Side-chain changes in an antibody Fv against an ArsR family regulator

The binder covers a mostly helical surface of an ArsR family transcriptional regulator from Methanomicrobiales, where arginines sit among aromatic and aliphatic side chains. All complexes described here are computer models, and every binding outcome is a prediction drawn from them rather than a measurement.

Target sequence: MRERLRRINLQRQMLTLITSKPGCTLQELFETYSESHRSWEIRYHLQWLVRHGVVALRPGPRAIHCYPTGKRLAC

Starting Fv: VH: QVQLVQSGAEVKKPGSSVKVSCKASGGTFNNYTVSWVRQAPGQGLEWMGGIDPTLRETNYAQKFQGRVTITADESTSTAYMELSSLRSEDTAVYYCARGTGNPRNYNNFAVWGQGTMVTVSS VL: QSVLTQPPSVSGAPGQRVTISCTGGNSNIGPNNDVHWYQQLPGAAPKLLIYGDDKRPSGVPDRFSGSQSGTSASLAITGLQADDEADYYCQSERGWSNLRFFGGGTQLTVL

The two are predicted to dock like this:
């Protein structure tokens, strides 16, 4: 239960960050949470946000950039 | 249960290229990074690179940067690894591998293909 | 050259306990990344033995255990059996770059 709630909080935090800084890189996203979360947790939630159309990725010449789509997370 | 099935053995001359395929069946293709790992005769495992089909993120070990290209076709659930400028030292078994099930397996190799022997000889 | 260092070989008698170490730098083994272990029997593809530092996949007996402390990880095998004779590899990852690293491998001999 506590771990599930911690994972839900991470996903919402990541979306909040991406919404406040559209175009942030994968590296910026991972480094923001790397002190408090394992890399698989960050990757799992990013993949979820992309699969469900909440976040869009745009590859650039040196980095992949994250953008919000405007779709909300379900309650 | 997901299975990874690889293309057959190849014999190549130095300076040529080889392209090995890895088809996923019996599970989802796009949840995990698909990696390529090689093993020369009598040697250890060596990670070459991988692709995250969901994020379209490709990463390579520094040793292979510039010689390896890893791609995926989500519509056929197939990953590919192409190694160019082959040398005799590239003689090895090439495996594809990925995680499955538990999210903690995103960064490991819970599932392995059967291996593809590539022999480079003049 | 492996980023992760393992002893080249270890040995033990049937019924004994052996451990295999895996040592890396801060960016390869640490509190925010997992270490995984693989068993490779002669002529076979590797098999996932331990994931997430200390977790066993279904079908792996509890005499196999893993641990991580600081920049080191360890695989322990108790009740050593002849069928445990194999090569063992540790594997870590570097999260944001999505890189993977294997140890050099350890040949376990059961005497």
């Amino acid at each position: 239960m506590r771990e599930r709630l911690r994972r839900i909080n991470l996903q919402r935090q990541m979306l909040t960050l991406i919404t406040s800084k559209p175009g942030c890189t994968l590296q910026e996203l991972f480094e923001t949470y790397s002190e408090s979360h394992r890399s698989w947790e960050i990757r799992y939630h990013l993949q979820w946000l992309v699969r469900h159309g909440v976040v869009a990725l745009r590859p650039g010449p040196r980095a992949i950039h994250c953008y919000p789509t405007g779709k909300r997370l379900a309650c | 249960q997901v299975q990874l099935v690889q293309s057959g053995a190849e014999v190549k001359k130095p300076g040529s290229s080889v392209k090995v395929s890895c088809k996923a069946s019996g599970g989802t293709f796009n949840n995990y990074t698909v990696s390529w790992v090689r093993q020369a005769p009598g040697q250890g495992l060596e990670w070459m690179g991988g692709i995250d089909p969901t994020l379209r993120e490709t990463n390579y070990a520094q040793k292979f940067q510039g010689r390896v290209t890893i791609t995926a076709d989500e519509s056929t659930s197939t990953a590919y690894m192409e190694l160019s400028s082959l040398r005799s030292e590239d003689t090895a078994v090439y495996y594809c591998a990925r995680g499955t099930g538990n999210p903690r397996n995103y960064n490991n190799f819970a599932v392995w293909g059967q291996g593809t022997m590539v022999t480079v000889s003049s | 050259q492996s980023v992760l260092t393992q002893p080249p070989s270890v040995s033990g008698a049937p019924g004994q306990r052996v451990t295999i170490s895996c040592t890396g730098g801060n960016s390869n083994i640490g509190p925010n990344n997992d270490v995984h272990w693989y068993q490779q029997l002669p002529g076979a593809a590797p098999k996932l033995l331990i994931y997430g530092d200390d977790k066993r996949p279904s079908g792996v007996p509890d005499r196999f255990s893993g641990s991580q402390s600081g920049t080191s990880a360890s695989l322990a095998i108790t009740g050593l059996q002849a069928d445990d004779e194999a090569d063992y590899y540790c594997q870590s990852e570097r999260g944001w770059s999505n890189l993977r690293f294997f140890g050099g491998g350890t040949q376990l001999t059961v005497l």

Binder residues are marked VH or VL and numbered sequentially along each chain, not by an antibody scheme; unmarked residues belong to the target. At the start, CDR-H2 lies against the helix carrying R43, L46, Q47 and V50, CDR-H3 covers W40 and Y44, and VL reaches R38, S39, Q27 and F30. Each variant is built on and compared with the baseline, the best design so far.

With VH L55->F / VH P103->F / VL W96->Y, predicted affinity decreases sharply. The original residues cover hydrophobic patches: VH L55 at L46, V50 and L57, VH P103 at W40 and Y44, and VL W96 at F30. The variant has no reliable pose, and the loss cannot be assigned to one change.

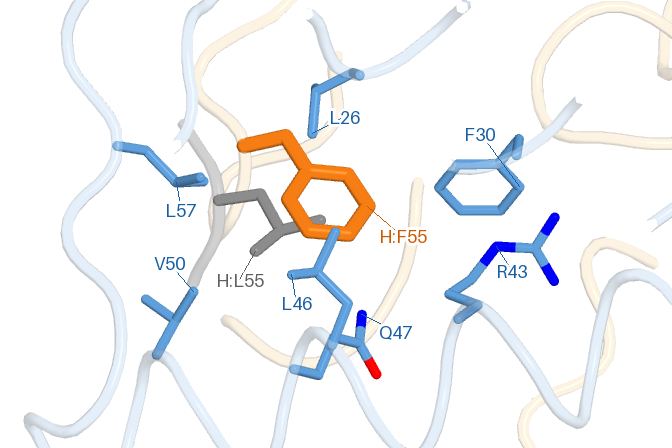
VH L55->F near target L46, Q47, V50 and L57, with the old side chain gray, the new one orange and target residues blue. Each close-up shows one of several predicted models, with close polar atoms joined by dashes; the text counts only contacts that most of the models share.

VH R104->L is predicted to diminish binding greatly. This CDR-H3 arginine rests on W40, close to the like charge of R38. Leucine would remove that repulsion, yet the complex cannot be modelled with confidence, so the position may need a polar side chain.

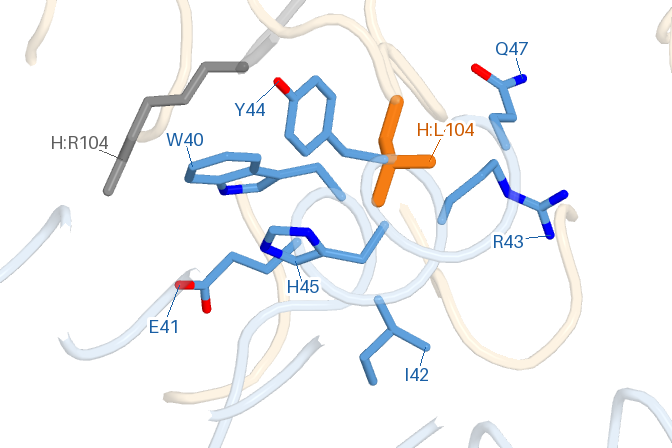
VH R104->L near target W40, R43 and Y44.

VH L55->Q scores far below the baseline in predicted binding. No dependable pose emerges, plausibly because a polar amide suits the hydrocarbon surface of L46, V50 and L57 poorly.

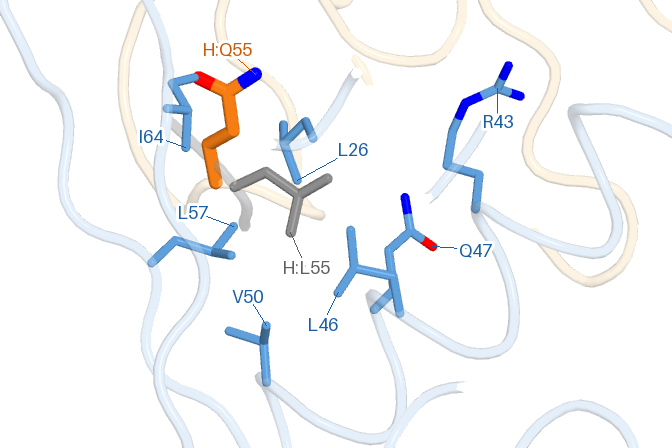
VH L55->Q near target L46, V50 and L57.

VL P31->D leaves predicted affinity about the same. The CDR-L1 proline hydrogen-bonds to R38 through its backbone, while aspartate makes no lasting contact. That bond appears dispensable, and the proline is kept.

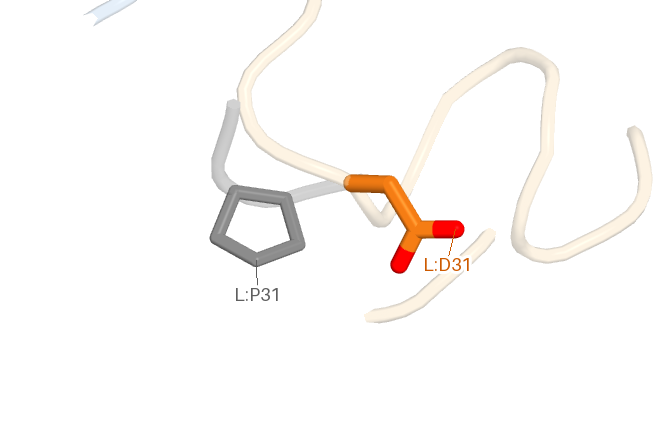
VL P31->D, with no target residue close enough to be drawn.

With VH T33->I / VH T58->I / VL N98->Q, the modelled interaction gets stronger. VH I33 in CDR-H1 lies against R43, which threonine did not steadily reach, and VH L55 trades V50 for R43. VL Q98 keeps its predecessor's contact with R43, while VH position 58 stays off the target. Enclosing the arginine's aliphatic stem may help, although no change is isolated. All three enter the baseline.

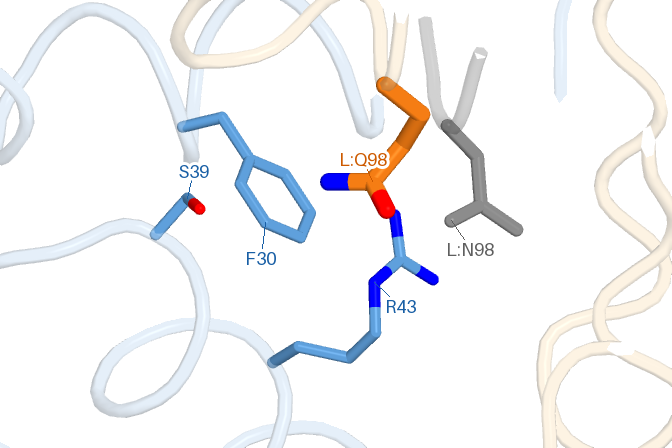
VL N98->Q near target F30, S39 and R43.

VH T54->S / VL N32->L / VL G95->Y makes the modelled interaction much weaker, with no trustworthy pose. Serine lacks the methyl group of a threonine that touches Q47 and V50. Leucine cannot make side-chain hydrogen bonds where VL N32 bonds to the E35 backbone, and tyrosine adds bulk beside S39. Any of these could contribute.

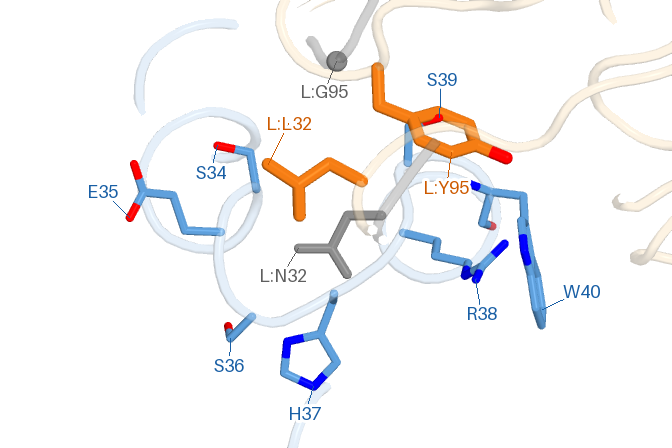
VL N32->L / VL G95->Y near target E35, H37, R38 and S39.

For VH D52->I / VH R104->L / VL D53->W, predicted affinity decreases steeply and the pose is uncertain. The changes remove salt bridges from VH D52 to R43 and from VL D53 to R38. Because VH R104->L was very costly alone, the result says little about either aspartate.

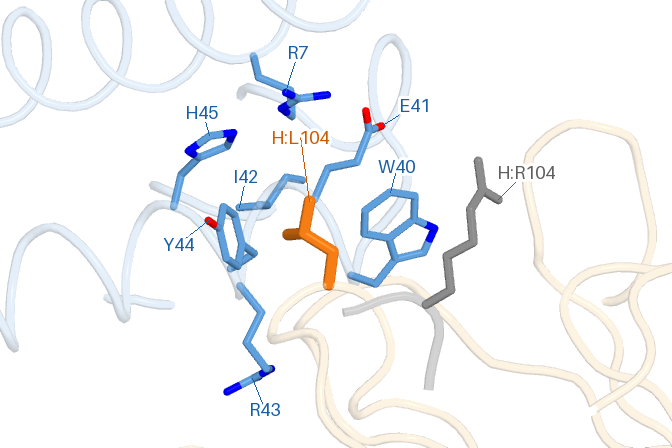
VH R104->L near target W40, R43 and Y44.

VH E57->A is predicted to diminish binding. The CDR-H2 glutamate forms a salt bridge with R43 and touches L26, whereas alanine only grazes I64. The lost charge pairing is the likely cause, though the bond from VH N107 to S39 also disappears.

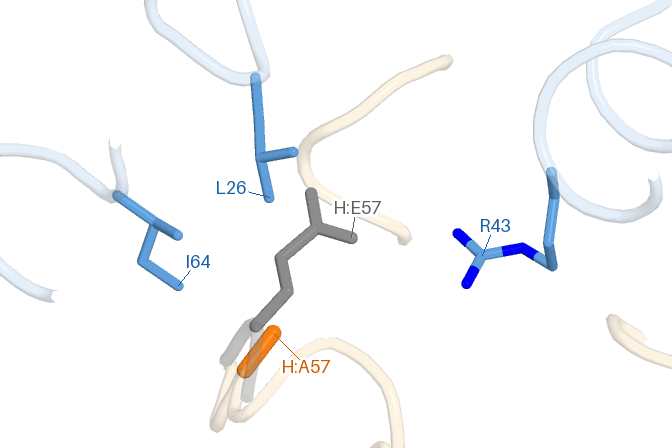
VH E57->A near target L26, R43 and I64.

After VH R104->N, predicted binding is essentially unchanged, and the baseline stands. Asparagine hardly reaches W40, but VH Y106 and VH N107 pick up that ring, while the VL D53 salt bridge to R38 lapses. Set beside the leucine result, this suggests that polarity matters more here than positive charge.

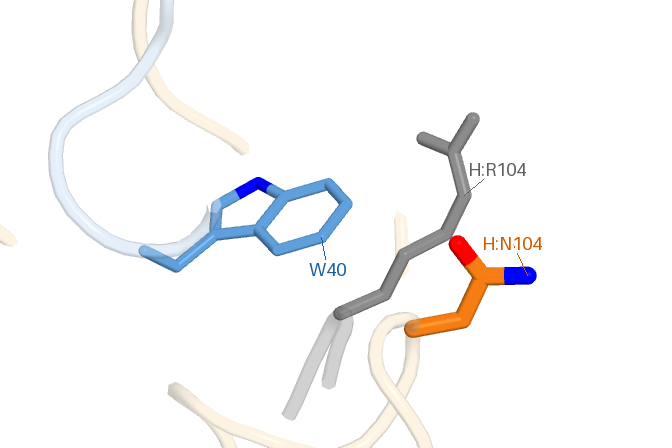
VH R104->N beside target W40.

VH D52->Q / VH Y106->W / VL D34->E / VL G95->D scores far below the baseline in modelled affinity. VH D52 pairs with R43, VH Y106 lies on R43 and Y44, and both hydrogen-bond to Q47. VL D34 pairs with R38, and VL G95 sits by S39. Every replacement is larger and might disturb this network, but without a credible pose the cause is unresolved.

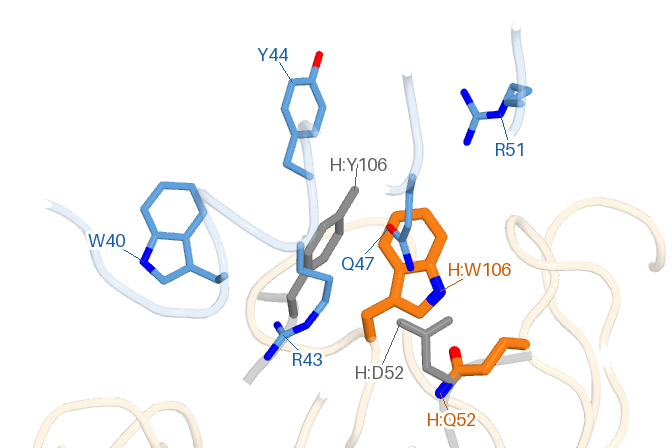
VH Y106->W / VH D52->Q near target R43, Y44 and Q47.

With VH L55->M, predicted affinity decreases. Methionine keeps L46, Q47 and L57 and reaches L26, but gives up R43. Hydrophobicity alone therefore seems insufficient, and the flexible, unbranched chain may fit less snugly.

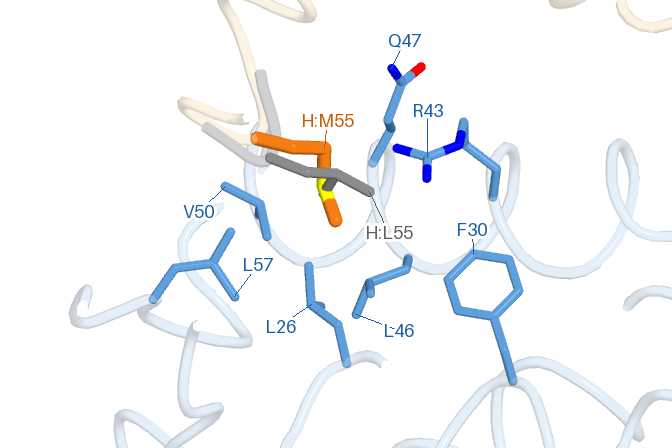
VH L55->M near target L26, R43, L46 and L57.

VH L55->A is predicted to diminish binding severely. The model settles on no firm pose, probably because a methyl group cannot fill the space leucine occupies among R43, L46, Q47 and L57.

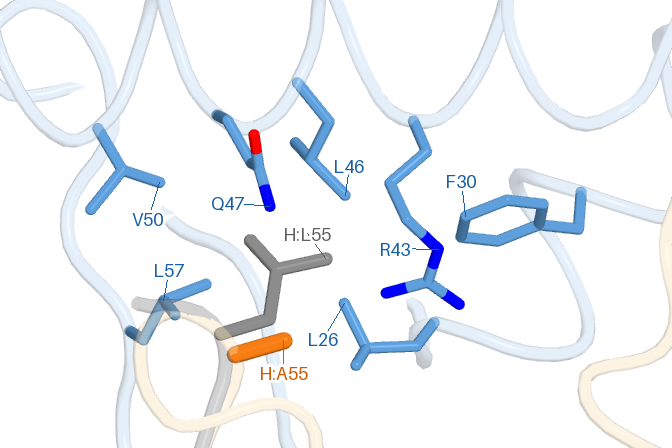
VH L55->A near target R43, L46, Q47 and L57.

The modelled interaction gets weaker with VH L55->I. Isoleucine retains L46, Q47 and L57 but touches V50 in place of R43. Since the two residues are isomers, the preference presumably reflects where the side chain branches.

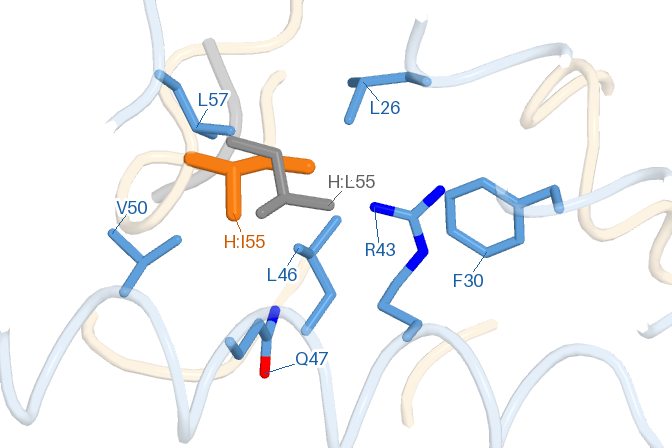
VH L55->I near target R43, L46, V50 and L57.

VH I33->A / VH L55->F / VH E57->Q / VH P103->L produces a large decrease in predicted affinity. VH positions 33, 55 and 57 all lose R43, and the unchanged VH D52 loses its bonds to R43 and Q47. VH L103 keeps W40 and Y44 and adds a backbone bond to R43. Stripping side chains from around this arginine is a plausible explanation, though the changes are not separated.

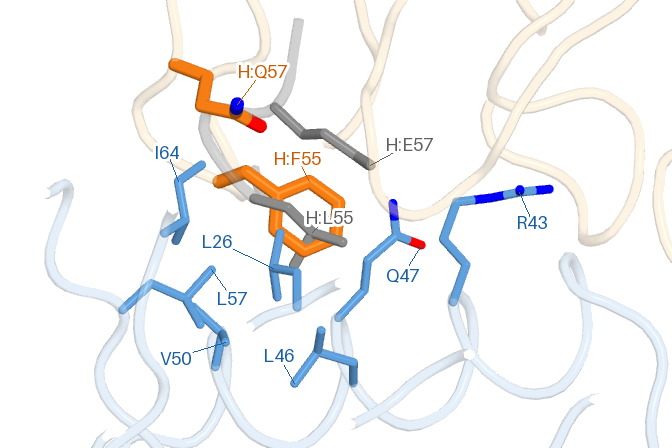
VH L55->F / VH E57->Q near target R43, L46, L57 and I64.

VH I33->V is predicted to boost binding and joins the baseline. Valine still rests on R43, and VH N107 gains a hydrogen bond to it. However, VH L55 loses R43 and VL W96 loses Q27 and F30, so the contacts do not clearly explain the gain.

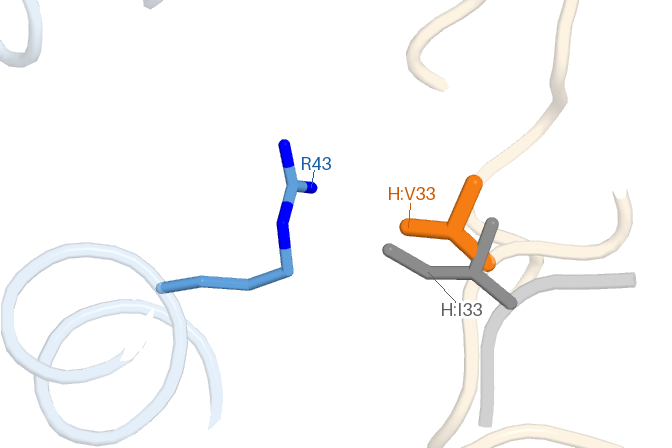
VH I33->V beside target R43.

With VL D34->S, predicted affinity decreases. This CDR-L1 aspartate forms a salt bridge with R38 and a hydrogen bond to W40. Serine keeps only a hydrogen bond to R38, suggesting that a neutral hydroxyl cannot replace the carboxylate.

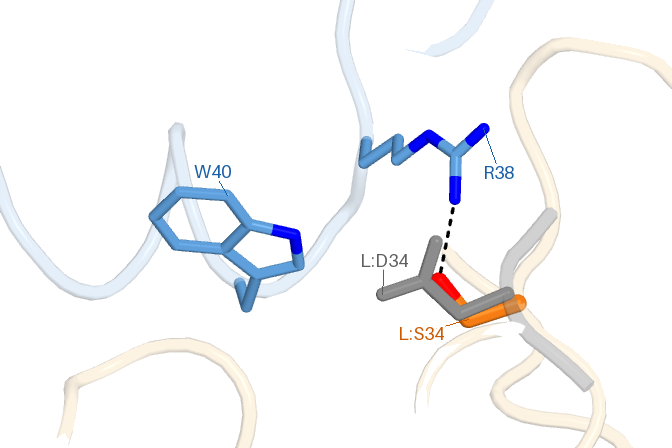
VL D34->S near target R38 and W40.

VH Y32->E / VH V33->I / VH R56->G / VL R100->K scores above the baseline in predicted binding and replaces it. VL R100 sat near the like charge of R43, whereas lysine makes no persistent contact. VH E32 newly brushes Q47, VH G56 remains marginal at I64, and VH I33 rests on R43. VH Y106 also gains W40 and a bond to Q47. A less positive binder may suit this arginine-rich surface, but no single change can be credited, least of all isoleucine, which alone trailed valine.

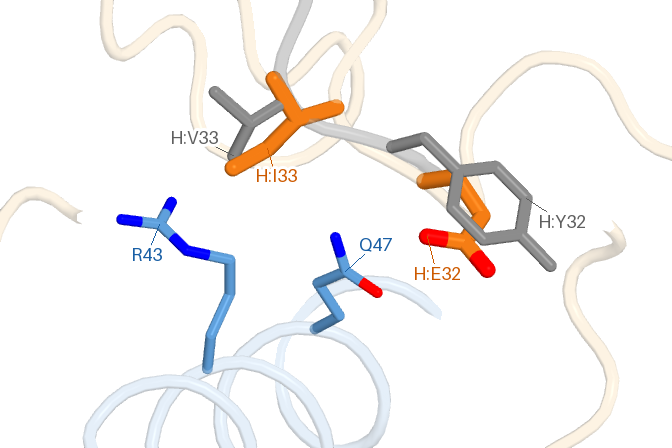
VH V33->I / VH Y32->E near target R43 and Q47.

VH T54->Y makes the modelled interaction far weaker. Threonine lies against Q47 and V50, while tyrosine keeps Q47 and exchanges V50 for R51. The ring is probably too large for this CDR-H2 position, and new contacts elsewhere do not compensate.

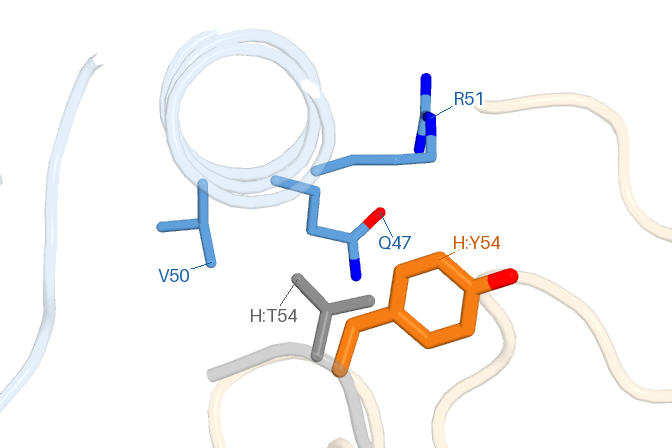
VH T54->Y near target Q47, V50 and R51.

The best design overall carries VH Y32->E / VH T33->I / VH R56->G / VH T58->I / VL N98->Q / VL R100->K. Its predicted affinity is far above that of the starting Fv, and its interface is modelled with confidence.

Final Fv: VH: QVQLVQSGAEVKKPGSSVKVSCKASGGTFNNEIVSWVRQAPGQGLEWMGGIDPTLGEINYAQKFQGRVTITADESTSTAYMELSSLRSEDTAVYYCARGTGNPRNYNNFAVWGQGTMVTVSS VL: QSVLTQPPSVSGAPGQRVTISCTGGNSNIGPNNDVHWYQQLPGAAPKLLIYGDDKRPSGVPDRFSGSQSGTSASLAITGLQADDEADYYCQSERGWSQLKFFGGGTQLTVL

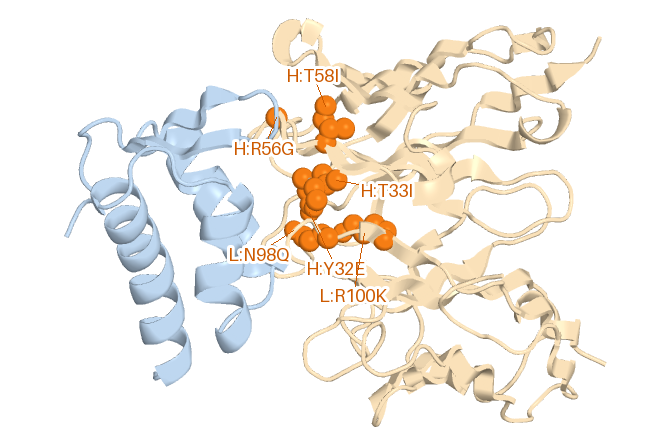
The final complex, with the target pale blue, the binder pale orange and side chains that differ from the start as orange spheres.

The predictions favor a binder that surrounds R43, with carboxylates at VH 52 and VH 57, valine or isoleucine at VH 33, and VL Q98 alongside. Of the two acids, only VH E57 is tested alone. They also favor leucine at VH 55 against L46 and L57, a compact threonine at VH 54 against Q47 and V50, and aspartate at VL 34 for R38 and W40. Rings supply further cover, with VH P103 on Y44, VH Y106 on W40 and Y44, and VL W96 on F30, although none is varied in isolation. VH 104 accepts arginine or asparagine, and VL 31 tolerates aspartate.

The models disfavor every tested replacement of VH L55, a bulky ring at VH 54, leucine at VH 104, and removal of the negative charge at VH 57 or VL 34.